Redesigning a nanobody against an anti-sigma regulatory factor

The target was an anti-sigma regulatory factor, a serine/threonine protein kinase from Promicromonosporaceae.

Target sequence: MIVRRELDAAPSAVDEVLELVDGLTAGLGETVAFDLRLACEEIFVNIVSYAYPGGTGRASLTWEHDPVARRVTVTFEDSGIPFNPLDQPAPDLGVPIAEREIGGLGIVMARQRVDEMRYERAHGRNVLTLVKECRA

Starting nanobody, numbered sequentially rather than by an antibody scheme: QVKLQQSGGGLVQPGGSLRLSCAASESVIRNSAVGWYRQAPGNQRELVATISTRGLPFYADSVKGRFTISRDNAKNTVYLQMNNLEPGDTAVYYCNLLVAVSPYGADDYWGQGTQVTVSS

In silico complex, binder last:
């Protein structure tokens, strides 16, 4: 099953993304649904926040569910400025966790909840892909 | 390092209410995704409710409309309000925090568990 949606890269579209994910994860189990919802929220908010500084733009979401492989692949694309949310500076390990300033924290949480996350800049587009195994 | 202390469980009759609390030892709730899970004897641990860092809740179908997750960042505490409890809600309830500990990773922290028993 493949589903594709075009979206405004705007805060008003976050609920639309989450409603789509909730519908597409029906029957995949609650933990899988939550993990994909968390990851999709964090990725889309990143696009809204950083892809089009001082302006507006579009994003796309491609959802691929392979029930034989028991795998979901979600691809987000935008035509904004190059921005790899997976490329983070090294942490200051001398500071306690509660005191650390960690920008873009949502993406690291999303990476913990999915099986693969990768970024590519191709053909003037940011392409962020996640993979989640749906093992019963 | 981060420790979670749970409270608020107990024995209640069907139709009753309980509120579970989960207090973190450090001021990390505002930067965490929070979840409540439950496990009945002989079953796998299942998700009950979550709340994102942006305050967006998610509920398992079996508890929608009856349970409410919330957090109080000032008290560094997460709550699960459970209303109209049913015998099928009997389980040990665990809170979970997913905390970003660096730009490269996040860690899960689990509370010790709180027994909820719904019995007439």
């Amino acid at each position: 099953m493949i589903v594709r949606r075009e979206l405004d890269a705007a805060p008003s579209a976050v609920d639309e993304v989450l409603e789509l994910v909730d519908g597409l994860t029906a029957g995949l189990g609650e933990t899988v649904a939550f993990d994909l919802r968390l990851a999709c929220e964090e990725i889309f908010v990143n696009i809204v926040s950083y892809a089009y500084p001082g302006g507006t733009g579009r994003a796309s979401l491609t959802w691929e569910h392979d029930p034989v492989a028991r795998r979901v692949t979600v691809t987000f694309e935008d035509s904004g400025i190059p921005f790899n949310p997976l490329d983070q500076p090294a942490p200051d390990l001398g500071v306690p966790i509660a005191e650390r300033e960690i920008g873009g924290l949502g993406i690291v949480m999303a990476r913990q909840r999915v099986d693969e996350m990768r970024y590519e800049r191709a053909h003037g587009r940011n392409v962020l892909t996640l993979v989640k195994e749906c093992r019963a | 390092q981060v420790k979670l202390q749970q409270s608020g469980g107990g024995l209640v009759q069907p139709g009753g209410s309980l509120r579970l609390s989960c207090a973190a030892s450090e001021s990390v709730i505002r930067n965490s995704a929070v979840g409540w899970y439950r496990q009945a004897p002989g079953n796998q641990r299942e998700l009950v409710a979550t709340i994102s860092t942006r305050g967006l809740p998610f509920y398992a179908d079996s508890v929608k409309g009856r349970f409410t997750i919330s957090r109080d960042n000032a008290k560094n505490t997460v709550y699960l309000q459970m209303n109209n409890l049913e015998p099928g809600d009997t389980a040990v309830y665990y809170c979970n925090l997913l905390v970003a500990v660096s730009p490269y990773g996040a860690d899960d922290y689990w509370g010790q568990g709180t027994q909820v028993t719904v019995s007439s």

Every structure and change in binding described here was predicted, not measured.

The first candidate had serine in place of the binder's Thr50, which lay against target Phe34, and alanine in place of Asp108, which formed a salt bridge with target Arg113. The result was a predicted loss, so the starting design remained the parent, the best design so far. No reliable pose emerged, but removing either the charge pair or threonine's methyl group could have been responsible.

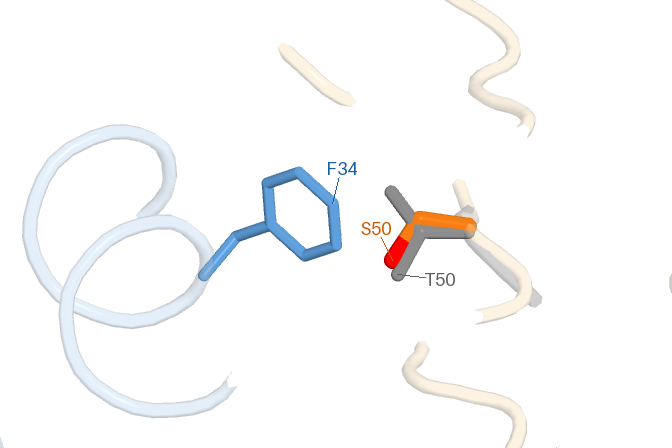
Serine in place of Thr50 near target Phe34, overlaid on the parent's pose, with the old side chain gray, the new one orange and target residues blue. The close-ups each come from a single predicted structure, whose polar contacts are dashed; a bond that most other predictions lack is treated as absent in the text.

Next, glutamate replaced Leu98 in CDR3, which touched target Met109, Gln112 and Arg113. Arginines replaced Glu26, which had no lasting contact, and Ser102, which grazed target Pro91 and Val108. This candidate was far less likely to bind, by the model. Its placement was uncertain, though burying a charge beside methionine was a plausible cost.

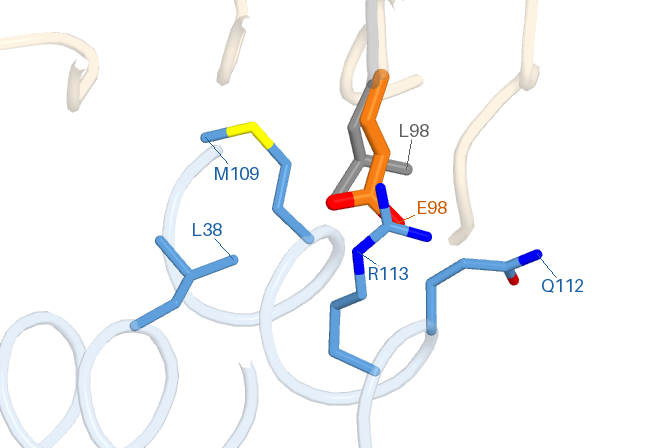
Glutamate in place of Leu98, overlaid on the parent's pose near target Leu38, Met109, Gln112 and Arg113.

Phenylalanine was then tried in place of the same Leu98, with serine in place of Leu56 in CDR2, which brushed target Leu18 and Glu41. The pair gave a large predicted gain and became the parent. Phe98 kept leucine's partners and also reached target Leu38, while Ser56 hydrogen-bonded to target Glu41. Fuller hydrophobic packing and a polar partner for the acid may both have helped.

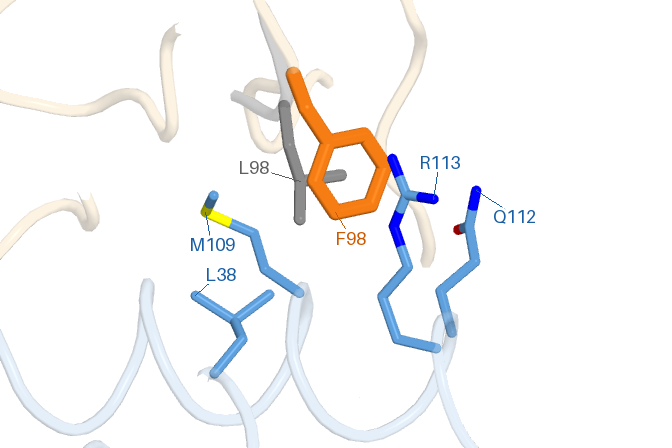
Phenylalanine in place of Leu98 among target Leu38, Met109, Gln112 and Arg113.

On this parent, tyrosine replaced Phe98, and phenylalanine replaced Ala33 in CDR1, which skimmed target Phe34 and Met109. Leucine replaced Arg54, which lay along target Glu41 and Val45 and formed a salt bridge with Glu42. These swaps were predicted to destabilize the complex greatly. Phe33 met target Phe34 and Leu38, and Tyr98 bonded to the backbone of target Met109, but the salt bridge vanished. That loss, or crowding by the added bulk, may have outweighed the new contacts.

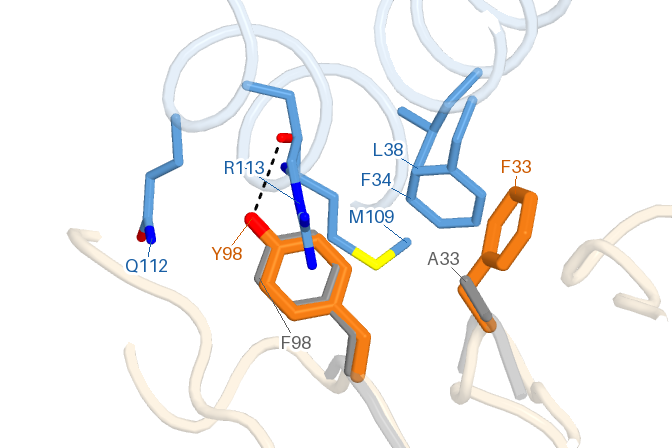
Tyrosine in place of Phe98 and phenylalanine in place of Ala33, with target Phe34, Leu38, Met109 and Arg113.

Another candidate put leucine in place of Phe58 in CDR2, which rested on target Ala33, Phe34 and Arg37, and threonine in place of Ser102, near target Leu93 and Val108. It underperformed in silico. Leu58 no longer reached target Ala33, suggesting that it covered this surface less well than a ring, although binder Val101 gained contacts.

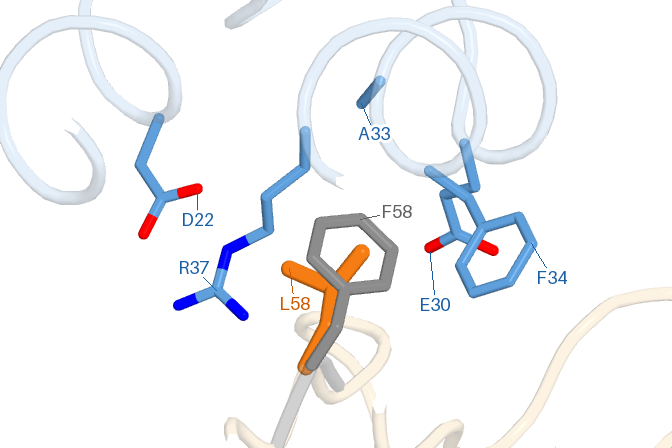
Leucine in place of Phe58 beside target Ala33, Phe34 and Arg37.

Tryptophan in place of that same Phe58 came with leucine in place of Phe98, the ring against target Leu38, Met109, Gln112 and Arg113. A weaker binder was expected. Leu98 lost target Leu38 and Gln112, and Trp58 traded target Ala33 and Phe34 for Glu30. Either swap could have reduced hydrophobic burial.

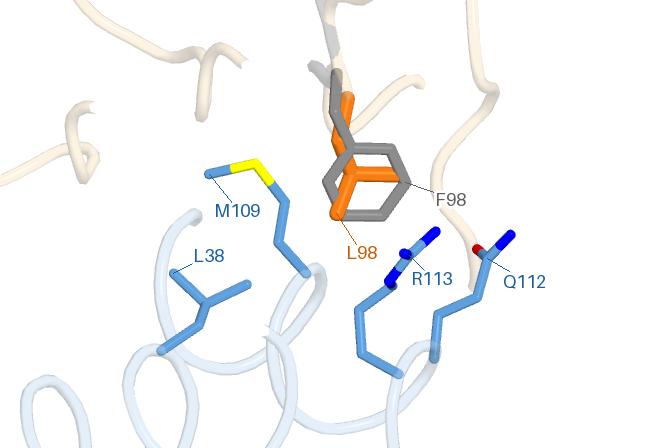
Leucine in place of Phe98 among target Leu38, Met109, Gln112 and Arg113.

A lone swap put tyrosine in place of Arg54, the CDR2 salt-bridge partner of target Glu42. It was predicted to stabilize the complex and was carried forward. Tyr54 still lay along target Glu41, Glu42 and Val45, and hydrogen-bonded to Glu42. A rigid ring with a polar tip apparently served better than a flexible charge. Nearby, binder Phe58 exchanged target Ala33 for Asp22.

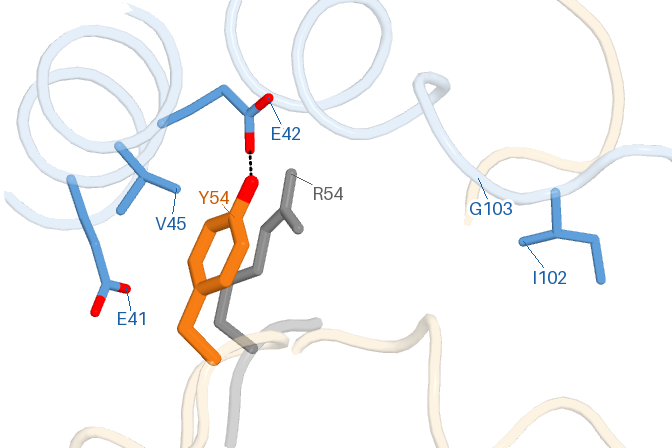
Tyrosine in place of Arg54 beside target Glu41, Glu42 and Val45.

Valine then replaced Phe58, which now touched target Asp22 and Arg37. This alone caused a large predicted loss. Val58 reached only Arg37, and binder Pro57 lost its backbone hydrogen bond to that residue. The short, branched side chain probably could not span the surface that the ring had covered.

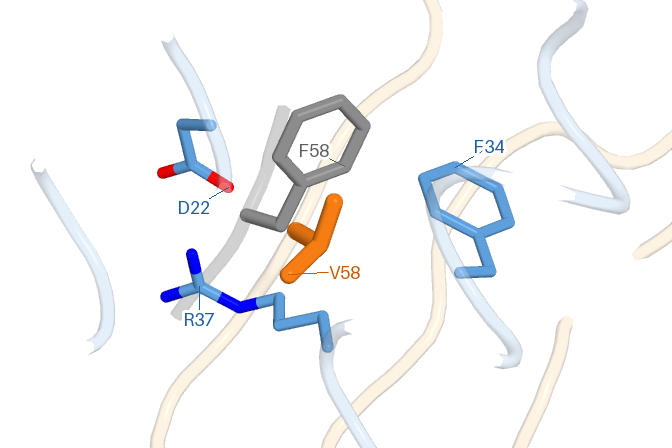
Valine in place of Phe58 near target Asp22, Phe34 and Arg37.

In CDR3, arginine replaced Ala100, which nestled against target Leu105, Val108 and Met109, and leucine replaced Gly105, in glancing contact with target Val108 and Gln112. Glutamine also replaced the noncontacting Glu26. The candidate underperformed badly in silico. Arg100 reached target Ala90 and Leu93 and bonded to the backbone of target Leu105, but the whole pose moved, perhaps because the long side chain did not fit where alanine had.

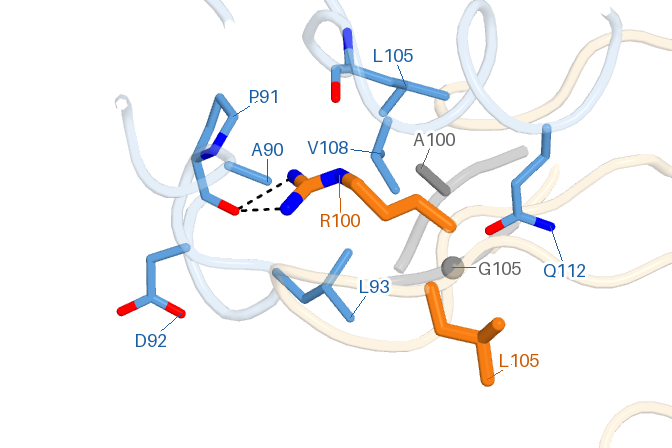
Arginine in place of Ala100 and leucine in place of Gly105, with target Ala90, Leu93, Leu105, Val108 and Gln112.

Methionine in place of Phe98, on the target patch around Leu38 and Met109, was paired with alanine in place of Ser32, which grazed that same Met109. By the model, binding became much less likely. Met98 did not touch target Leu38, and Ala32 had no steady partner. A flexible chain seemed a poor substitute for the ring, though the swaps were not separated.

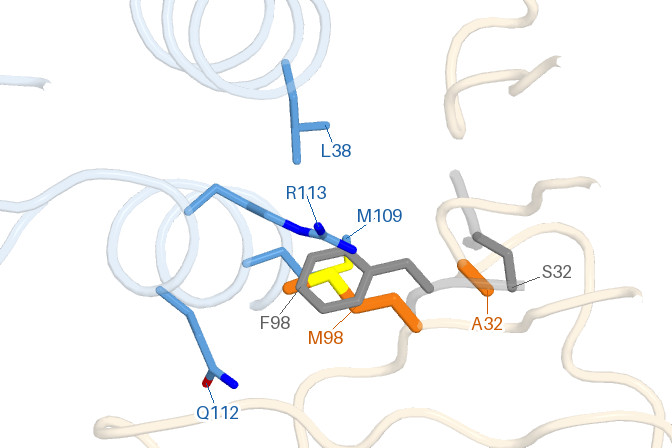
Methionine in place of Phe98 and alanine in place of Ser32, with target Leu38, Met109, Gln112 and Arg113.

Leucine was tried again in place of Phe58, the partner of target Asp22 and Arg37, now with alanine in place of Pro103, which sat against target Pro91. The predicted loss was large. Leu58 gave up Asp22, and Ala103 made only faint contacts. Removing proline may also have loosened CDR3.

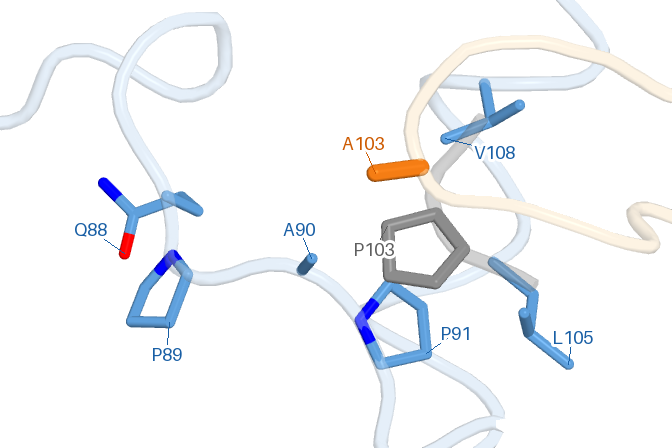
Alanine in place of Pro103 near target Ala90, Pro91 and Val108.

The next candidate had tyrosine in place of Ala33, which only skimmed target Phe34, Leu38 and Met109, and arginine in place of Thr53, which brushed target Met109. Threonine replaced Pro57, whose backbone bonded to target Arg37. It outperformed the parent in silico and succeeded it. Tyr33 settled against target Leu38 and Met109 and hydrogen-bonded to Glu42. Arg53 formed a salt bridge with that glutamate and bonded to the backbone of target Gly103, while Thr57 kept the existing backbone bond. The new bonds around Glu42 were a likely reason, but no swap was tested alone.

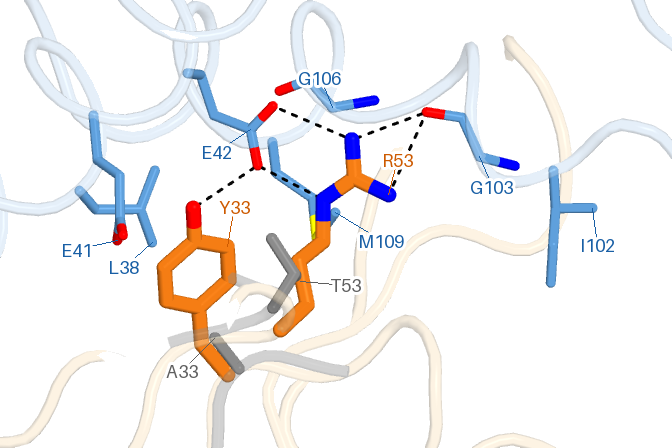
Tyrosine in place of Ala33 and arginine in place of Thr53, with target Leu38, Glu42, Gly103 and Met109.

Leucine then replaced Arg53, the partner of target Glu42, Gly103 and Met109, and alanine replaced Ser102, which now touched target Leu93. This was expected to be a weaker binder. Leu53 kept only Met109, Ala102 scarcely reached Leu93, and binder Tyr33 lost its bond to Glu42. The arginine may have helped organize its neighbor as well as supplying charge.

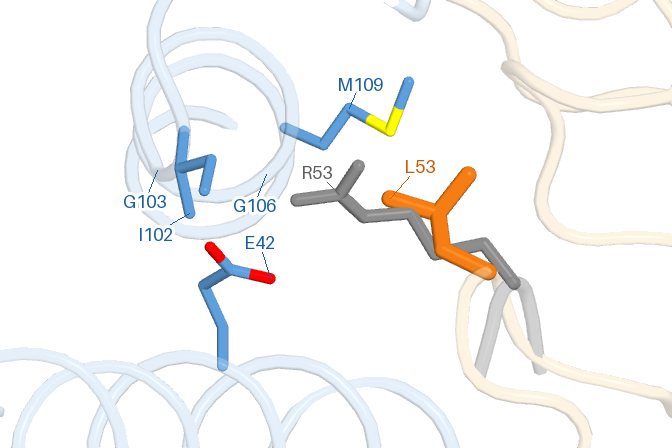
Leucine in place of Arg53 near target Glu42, Gly103 and Met109.

Binder Tyr33 and Tyr54, both hydrogen-bonded to target Glu42, were swapped for leucine and threonine respectively. Tyrosine also replaced Ser27, which lightly touched target Ile97 and Ala98. The model predicted a strongly destabilized complex. Leu33 met target Phe34 and Leu38, Thr54 bonded to target Glu41, and Tyr27 stayed peripheral. None engaged Glu42, which probably contributed.

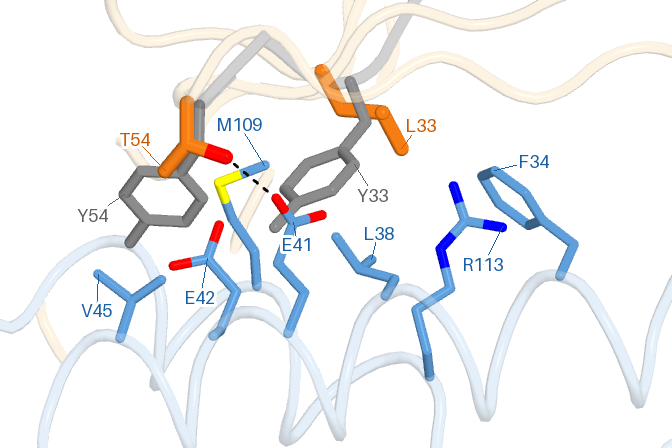
Leucine in place of Tyr33 and threonine in place of Tyr54, with target Phe34, Leu38, Glu41 and Glu42.

Histidine replaced Phe58, beside target Asp22 and Arg37, and serine replaced Ala100, against target Leu105 and Val108. Asparagine replaced binder Gly105, which grazed target Val108 and Gln112. Predicted binding was essentially unchanged, and the parent was kept. His58 stayed against Arg37 and hydrogen-bonded to Asp22, while the other swaps preserved their contacts. A similarly sized ring at 58 and a small residue at 100 appeared tolerable, though opposing effects could have canceled.

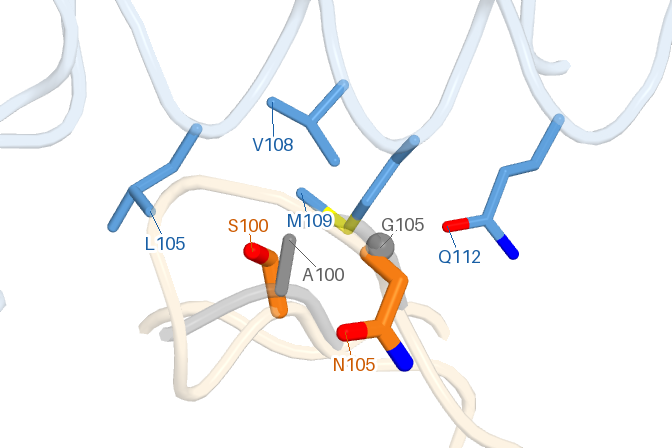
Serine in place of Ala100 and asparagine in place of Gly105, with target Leu105, Val108 and Gln112.

Proline in place of Tyr54, the partner of target Glu41, Glu42 and Val45, came with valine in place of Phe98, on the target's Leu38 and Met109 patch. Tyrosine replaced Gly105, near target Val108 and Gln112. A large predicted loss followed. Pro54 kept its neighbors but lacked the hydrogen bond, and Val98 touched only target Phe34 and Arg113. Closer contact between Tyr105 and target Gln112 apparently could not compensate.

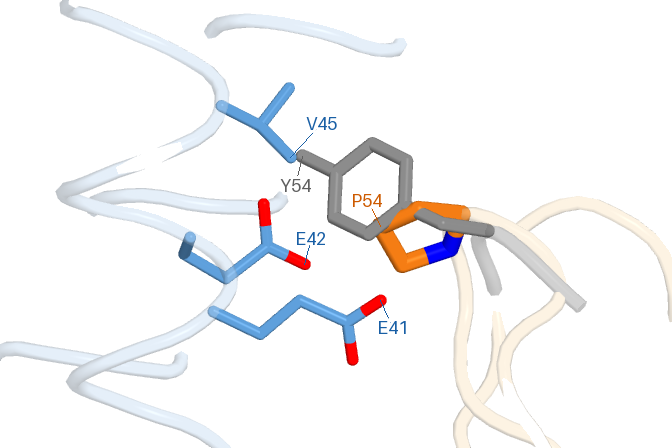
Proline in place of Tyr54 beside target Glu41, Glu42 and Val45.

The best design overall was the parent carrying Tyr33, Arg53, Tyr54, Ser56, Thr57 and Phe98. It was expected to be a much stronger binder than the starting nanobody, and its interface was modeled with confidence.

Final sequence: QVKLQQSGGGLVQPGGSLRLSCAASESVIRNSYVGWYRQAPGNQRELVATISRYGSTFYADSVKGRFTISRDNAKNTVYLQMNNLEPGDTAVYYCNLFVAVSPYGADDYWGQGTQVTVSS

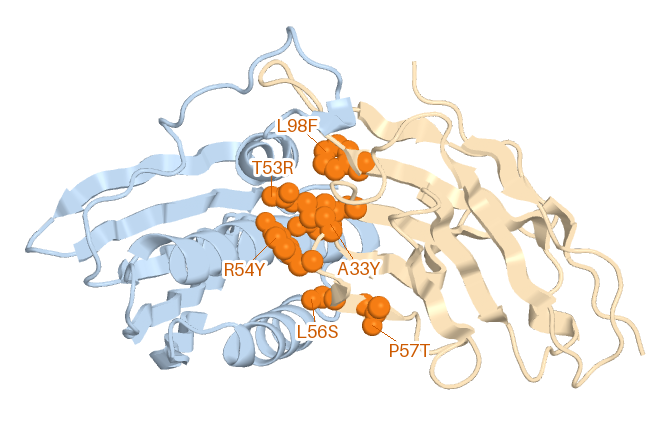
The final complex, with the target pale blue, the binder pale orange and side chains that differ from the start as orange spheres.

The predictions favored a binder that met the target's acidic Glu41 and Glu42 with hydrogen-bond donors: tyrosines at 33 and 54, arginine at 53, and serines at 52 and 56. Of these, only Tyr54 was tested on its own. They also favored phenylalanine at binder position 98, over target Leu38 and Met109, and a compact ring at 58, phenylalanine or perhaps histidine, against target Asp22 and Arg37. In CDR3, the preferred designs kept a small residue at 100, proline at 103, and Asp108 opposite target Arg113.

The changes they disfavored, mostly judged from combined swaps, were aliphatic residues or tryptophan at binder position 58, every tested alternative to phenylalanine at 98, a long side chain at 100, and removal of the polar groups that reached target Glu42.